# Mutating a minibinder against the P pilus assembly porin PapC

Target sequence: MRILKTVTVMGRLVDASGKPLKGHHVINHASRGVSEVDGFFSMELSEKSPTLEVRHDSQLLCQFRLDPTSQRENDVLMVGDLRCHPDTLAEAAYKSEKAS

Starting binder: SERLRRLLRRAIREGEPQLRELARRVLQAPNPREVRKRLKIFIAYARRGARGEGPMFEPVSDEDKRTMAELAAEAQELLDAM

Folding the sequences together gives this model.
């Protein structure tokens, strides 16, 4: 039996100018979600593999490495706005994880 | 439960667009485990909104914050009773 330790994550997906990105797939090892009209998404996040990939029409647009121990509200990891820009695939995820 | 359904219908009537969608997702849950998961997300969102901390894109009015606080508190009571 395989048991993945996961946390529910929610956030908002926006482009570089802050415009919400709807209809994008947000993918983690543990599950996937789809961004809503205001960019909102929620899904399960693997605590051991806490990387979100963002895809639209199967094209990888950006990715983020999240900190599963950061802000939680009601046992939900709330990550705020995630800025998805093509230039940020490795750099945005790295900066997001290493800002402290 | 009927109290939970009334709460969620109120959220759909009075909530901002994302809160309404979260309430609908709880109503659409196929089993009690999914109800609990989706209600946790609803509560988390409503609590952050009640404090004005987003993920909201525009300022939440004081009345919206109060409404979100009331919805979150009642929803938490119902979740704890499940």
């Amino acid at each position: 039996m395989r048991i993945l330790k996961t946390v529910t994550v929610m956030g908002r997906l926006v482009d570089a100018s802050g415009k919400p990105l709807k209809g994008h797939h947000v993918i983690n090892h543990a599950s996937r979600g789809v961004s809503e009209v205001d960019g909102f998404f929620s899904m399960e996040l693997s605590e051991k593999s806490p990387t979100l990939e963002v895809r639209h029409d199967s094209q990888l647009l950006c990715q983020f490495r999240l900190d599963p121990t950061s802000q939680r509200e009601n046992d939900v990891l709330m990550v705020g706005d995630l800025r998805c820009h093509p230039d940020t695939l490795a750099e945005a995820a790295y900066k997001s994880e290493k800002a402290s | 439960s009927e109290r939970l359904r009334r709460l969620l219908r109120r959220a759909i009537r009075e909530g901002e667009p994302q809160l309404r969608e979260l309430a609908r997702r709880v109503l659409q849950a196929p089993n009690p485990r999914e109800v609990r998961k989706r209600l946790k997300i609803f509560i988390a969102y409503a609590r952050r909104g009640a404090r004005g901390e987003g993920p909201m894109f525009e300022p939440v009015s004081d009345e919206d914050k109060r409404t979100m606080a009331e919805l979150a508190a009642e929803a938490q009571e119902l979740l704890d009773a499940m």

All structures and outcomes here are computed predictions, untested by experiment.

## Step 1: Lys40→Met/Ala44→Glu/Arg48→Lys/Arg51→Glu

In the starting design, our first reference, binder Lys40 makes a backbone hydrogen bond to target Asn74, while Ala44, Arg48 and Arg51 all meet target Glu73, the last through a salt bridge. The mutant is predicted to bind much worse, with no reliable pose. Placing glutamates beside Glu73 plausibly causes repulsion.

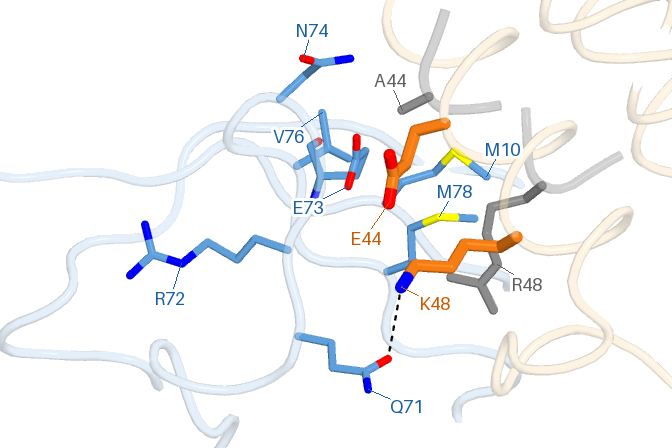
Ala44→Glu and Arg48→Lys near target Glu73, Val76 and Met78, with old side chains gray, new ones orange and target residues blue. Dashes in these pictures mark polar contacts in a single prediction; a bond that most other predictions lack is treated as absent in the text.

## Step 2: Ile41→Tyr/Tyr45→Phe/Arg47→Tyr/Gln76→Thr

Binder Ile41, Tyr45 and Arg47 rest on target Thr8, Met10 and Glu73, respectively, and Gln76 grazes target Asn74. Predicted binding is sharply reduced. The model cannot place this binder confidently; crowding at 41 or the lost charge at 47 could contribute.

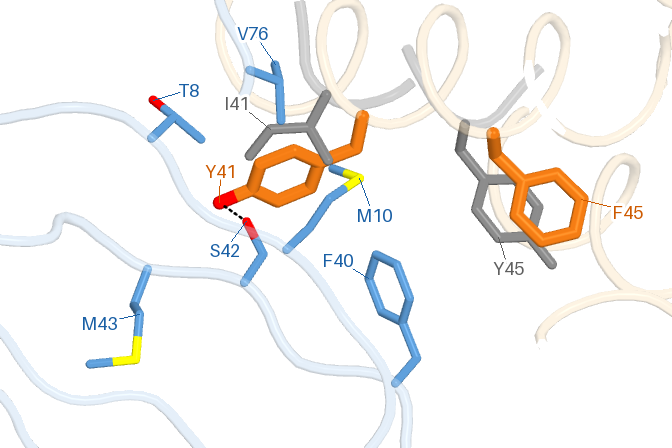
Ile41→Tyr and Tyr45→Phe with target Thr8, Met10, Phe40 and Ser42.

## Step 3: Gln18→Glu/Arg25→Gln/Ile43→Phe/Arg47→Gln

Binder Gln18 lies against target Phe40, Arg25 hydrogen-bonds to target Ser42, and Ile43 and Arg47 touch target Asn74 and Glu73. The set is predicted to be very harmful, and the pose is again uncertain. Trading away positive charge and adding a carboxylate probably suits this acidic surface poorly.

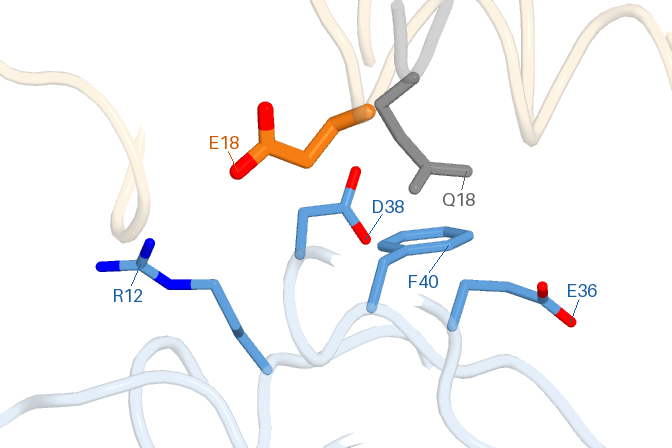
Gln18→Glu with target Arg12, Glu36, Asp38 and Phe40.

## Step 4: Arg48→Lys/Phe57→Ser

Binder Arg48 leans on target Glu73 and Met78, and Phe57, in a loop, on target Arg12. This pair is predicted to bind much better and becomes the reference. Neither new residue holds a steady contact, but binder Arg25 leaves target Ser42 for a salt bridge with Glu36, and binder Lys37 pairs with target Glu44. Smaller side chains may let the helices settle differently, though neither mutation can be credited alone.

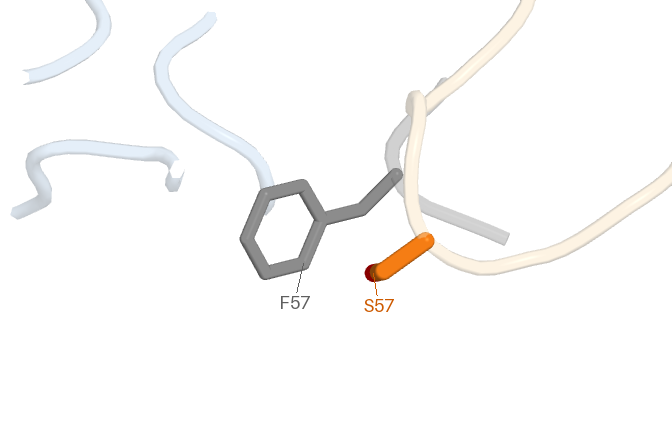
Phe57→Ser, with the old binder laid onto the new pose and no target residue near enough to draw.

## Step 5: Arg24→Ala

Binder Arg24, in helix 2, has no lasting contact with the target. Predicted binding falls steeply, so the reference stands. Alanine makes no contact either, yet the salt bridges from binder Lys37 and Lys40 to target Glu44 and Asp75 disappear. The effect looks indirect, perhaps through overall charge or the binder's fold.

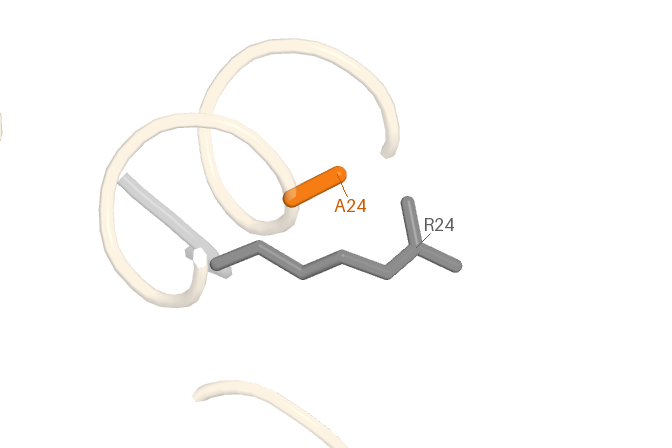
Arg24→Ala, with no target residue close enough to show.

## Step 6: Gln18→Lys/Leu22→Ile/Lys40→Leu/Ile41→Met

Binder Gln18 hydrogen-bonds to target Glu36 and, like Leu22, touches target Phe40. Binder Lys40 pairs with target Asp75, and Ile41 covers target Thr8 and Ser42. The variant is predicted to bind far worse. Lys18 gains a salt bridge to target Asp38 and Met41 reaches target Met10, but Ile22 and Leu40 only skim the surface. Looser packing and the lost Asp75 pairing may outweigh the gains.

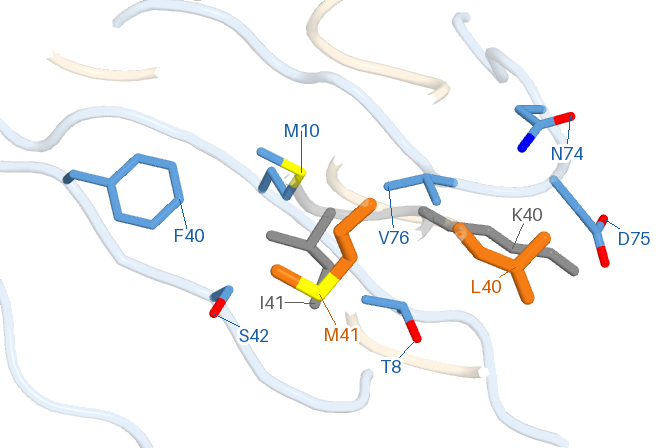
Ile41→Met and Lys40→Leu with target Thr8, Met10, Asn74 and Asp75.

## Step 7: Gly54→Val

Gly54 sits in the binder's loop after helix 3, without a steady partner. The mutation is predicted to be harmful and is dropped. Valine finds no partner here either, and binder Lys37 loses target Glu44. A less flexible loop may disturb this pose without adding any packing.

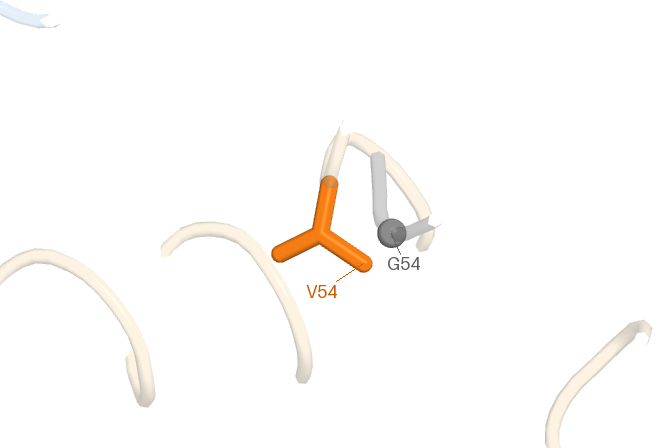
Gly54→Val, with the old binder overlaid on the new pose and no target residue within drawing range.

## Step 8: Arg25→Ala/Ile41→Phe/Arg47→Met/Glu53→Asp

Binder Arg25 and Arg47 form salt bridges with target Glu36 and Glu73, Ile41 sits on target Thr8 and Ser42, and Glu53 has no regular partner. Predicted binding is greatly reduced, and no trustworthy pose emerges. Removing those bridges is a likely cause, although an aromatic ring at 41 may also fit badly.

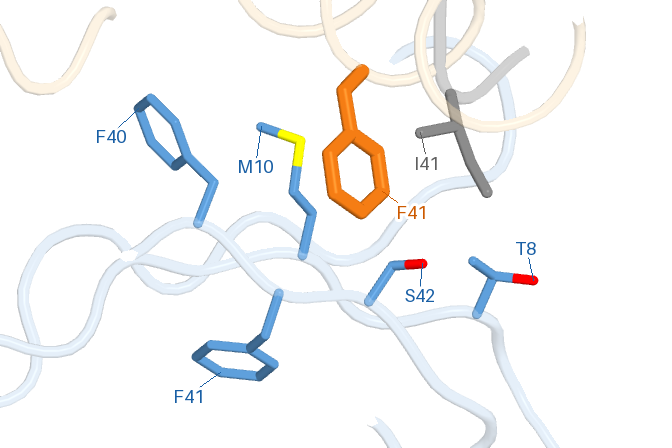
Ile41→Phe with target Thr8, Met10, Phe40 and Ser42.

## Step 9: Arg47→Lys

Binder Arg47 makes a salt bridge to target Glu73. With lysine, the design is predicted to bind worse. Lys47 still touches Glu73 but forms no bridge, suggesting that arginine's reach and broad guanidinium group matter beyond charge alone.

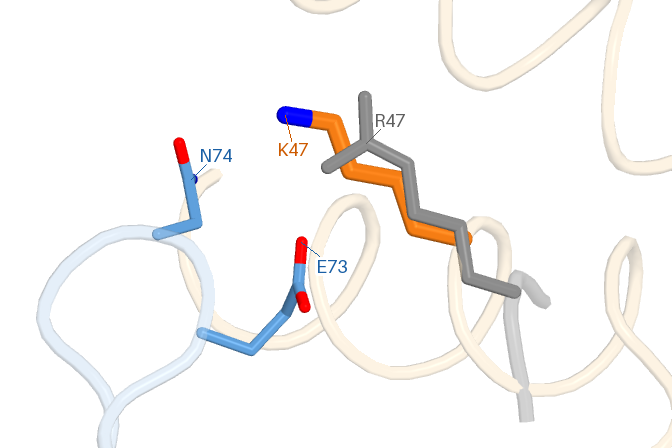
Arg47→Lys beside target Glu73 and Asn74.

## Step 10: Lys37→Arg/Ile43→Lys/Arg47→Asn/Leu79→Ala

Binder Lys37 and Arg47 pair with target Glu44 and Glu73, while Ile43 and Leu79 brush target Asn74. Predicted binding is reduced. The binder shifts: Lys43 now rests on Asn74, but Arg37 hardly reaches Glu44 and neutral Asn47 merely touches Glu73. The lost ion pairs probably contribute.

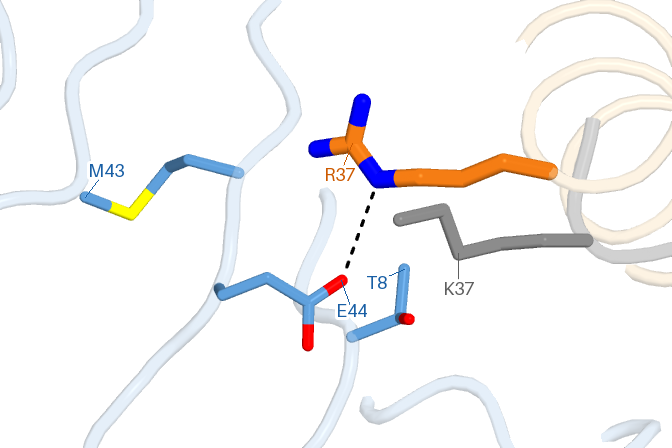
Lys37→Arg with target Thr8, Met43 and Glu44.

## Step 11: Leu7→Val/Ile12→Val/Arg25→Asp/Tyr45→Phe

Binder Leu7 and Ile12, in helix 1, make no steady target contact; Arg25 pairs with target Glu36, and Tyr45 lies on target Met10 and Phe40. The combination is predicted to be very harmful. Phe45 keeps the packing, whereas Asp25 loses touch with the target. Charge reversal near Glu36 is the leading suspect.

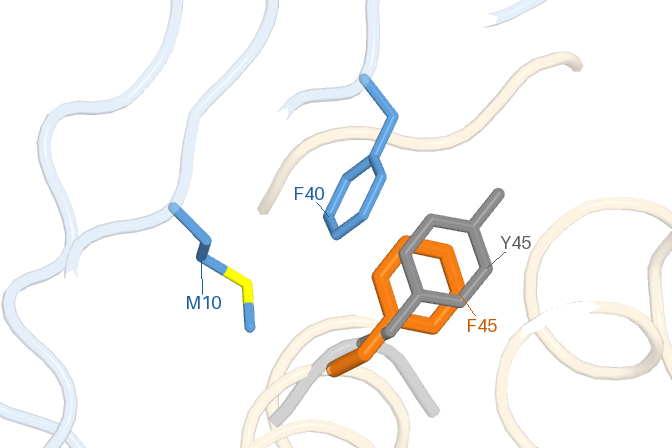
Tyr45→Phe against target Met10 and Phe40.

## Step 12: Gln18→Met/Ile43→Val/Glu53→Ser/Met56→Ser

Binder Gln18 contacts target Glu36 and Phe40, Ile43 and Met56 graze target Asn74 and Arg12, and Glu53 has no settled partner. The mutant is predicted to bind much worse. In a shifted pose, Met18 lies on Arg12 and Phe40, and Ser56 hydrogen-bonds to the backbone of target Asp81. These apparently fail to offset losses that include Gln18's hydrogen bond to Glu36.

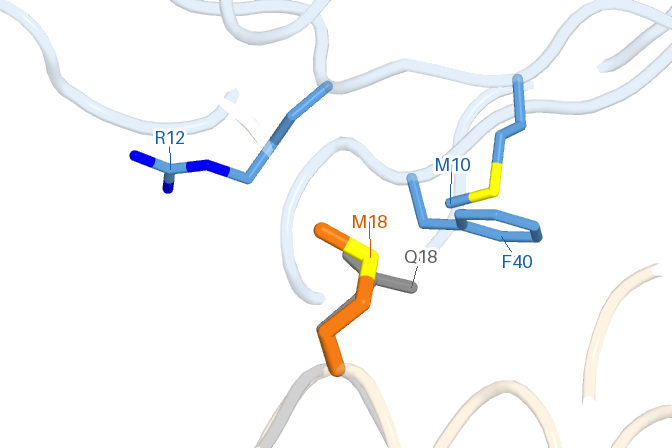
Gln18→Met near target Met10, Arg12 and Phe40, with the old binder laid onto the new pose.

## Step 13: Ala44→Ser

Binder Ala44 nestles against target Met78. Serine is predicted to be harmful. It keeps that contact and adds a hydrogen bond to the backbone of target Glu73, but binder Lys40 loses target Asp75. Burying a hydroxyl here may cost more than the bond returns.

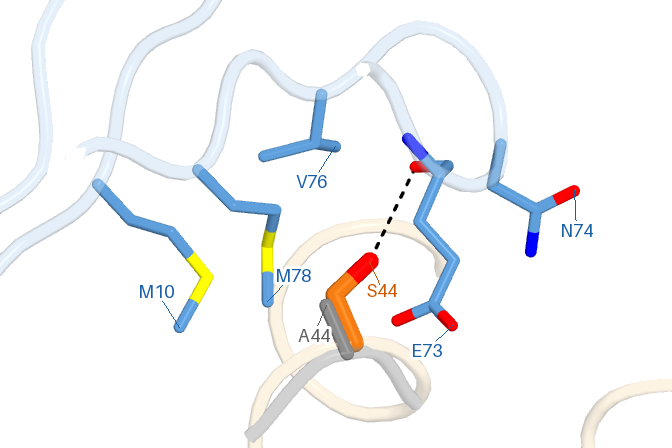
Ala44→Ser among target Glu73, Val76 and Met78.

## Step 14: Leu7→Lys/Arg25→Asp/Tyr45→Phe/Arg47→Lys

Binder Arg25 and Arg47 bridge to target Glu36 and Glu73, Tyr45 covers target Met10 and Phe40, and Leu7 lacks a target partner. Predicted binding drops heavily. Phe45 again holds its contacts, but neither salt bridge survives, which probably explains much of the decline.

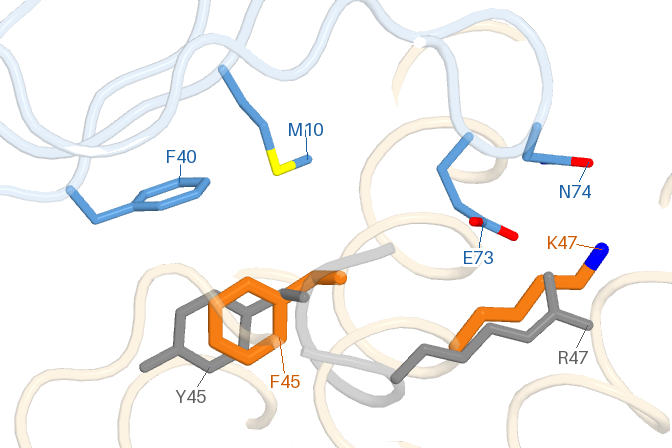
Tyr45→Phe and Arg47→Lys with target Met10, Phe40, Glu73 and Asn74.

## Step 15: Arg9→Glu/Glu21→Ile/Tyr45→Phe/Glu77→Arg

Binder Glu21 just reaches target Glu36, Tyr45 rests on target Met10 and Phe40, and Arg9 and Glu77 have no steady target contacts. Predicted binding is improved, making this the new reference. Ile21 lightly touches target Glu36 and Val37, Phe45 packs as tyrosine did, and Glu9 and Arg77 remain unengaged. Relief of repulsion at Glu36 is a plausible reason, though no mutation is isolated.

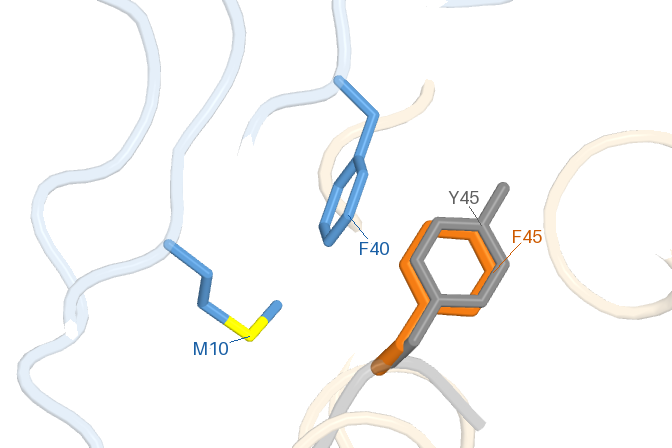
Tyr45→Phe beside target Met10 and Phe40.

## Step 16: Gly54→Val

In the updated reference, binder Gly54 still lacks a target partner. This time the design is predicted to bind better, and it becomes the reference. Val54 now settles on target Phe40, and binder Gln18 gains target Met10, although Leu22 leaves Phe40. Valine seems to pay only when it reaches this hydrophobic patch, which the step 15 mutations may allow.

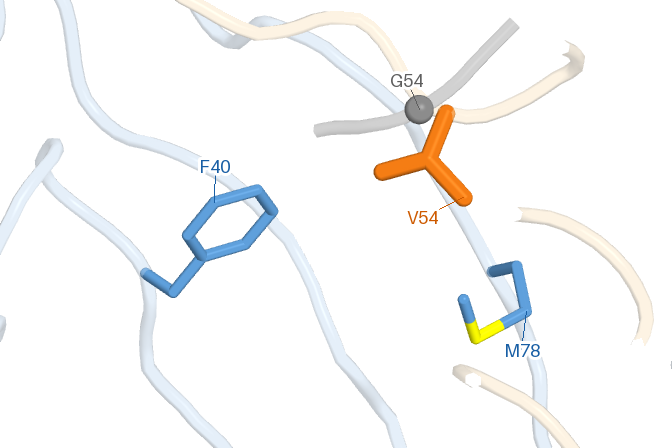
Gly54→Val with target Phe40 and Met78.

## Step 17: Arg51→Leu

Binder Arg51 forms a salt bridge with target Glu73. Predicted binding is essentially unchanged, and the reference is kept. Leu51 makes no steady contact, but binder Arg47 takes up the bridge and Lys40 pairs with target Asp75, which may compensate.

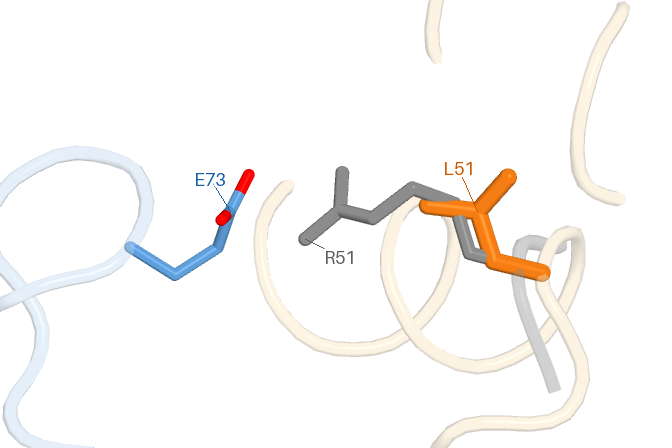
Arg51→Leu next to target Glu73.

## The final design and what the target favors

The best design is that of step 16, which has a confidently modelled interface and is predicted to bind much better than the start. It carries Arg9→Glu/Glu21→Ile/Tyr45→Phe/Arg48→Lys/Gly54→Val/Phe57→Ser/Glu77→Arg.

Final binder: SERLRRLLERAIREGEPQLRILARRVLQAPNPREVRKRLKIFIAFARKGARGEVPMSEPVSDEDKRTMAELAAEAQRLLDAM

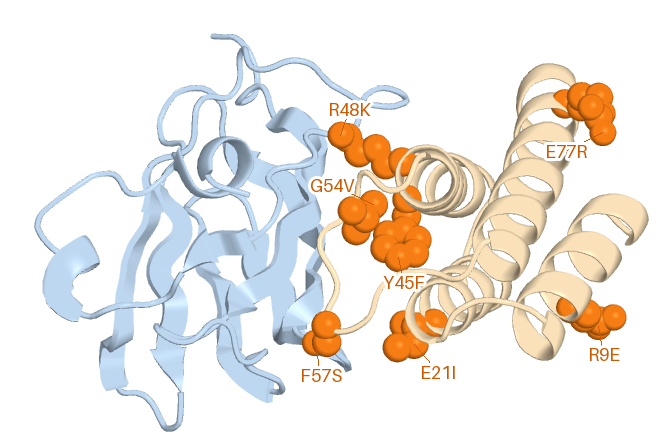
The final complex, with the target pale blue, the binder pale orange and side chains that differ from the start as orange spheres.

The predictions favor covering target Met10 and Phe40 with an aromatic residue at binder position 45, helped by Gln18 and, where the loop brings it within reach, Val54. Beside these, they favor Ile41 on target Thr8 and Ser42, and a small, nonpolar Ala44 against target Glu73 and Val76. In the final model, binder Lys40 and Ile43 hold target Asn74, and Ser57 hydrogen-bonds to target Arg12 and Asp38.

Around this packing, the predictions favor positive side chains facing the target's acids: binder Arg25, with an uncharged neighbor at 21, at target Glu36, and binder Arg47, Lys48 and Arg51 around target Glu73. Arg51 appears dispensable when Arg47 can take over.

They argue against serine at binder position 44, lysine at 47 and alanine at 24, even though Arg24 has no steady target contact. Acidic residues facing target Glu36 or Glu73, and aromatic rings at binder position 41, also look best avoided, though that evidence comes only from combined mutations.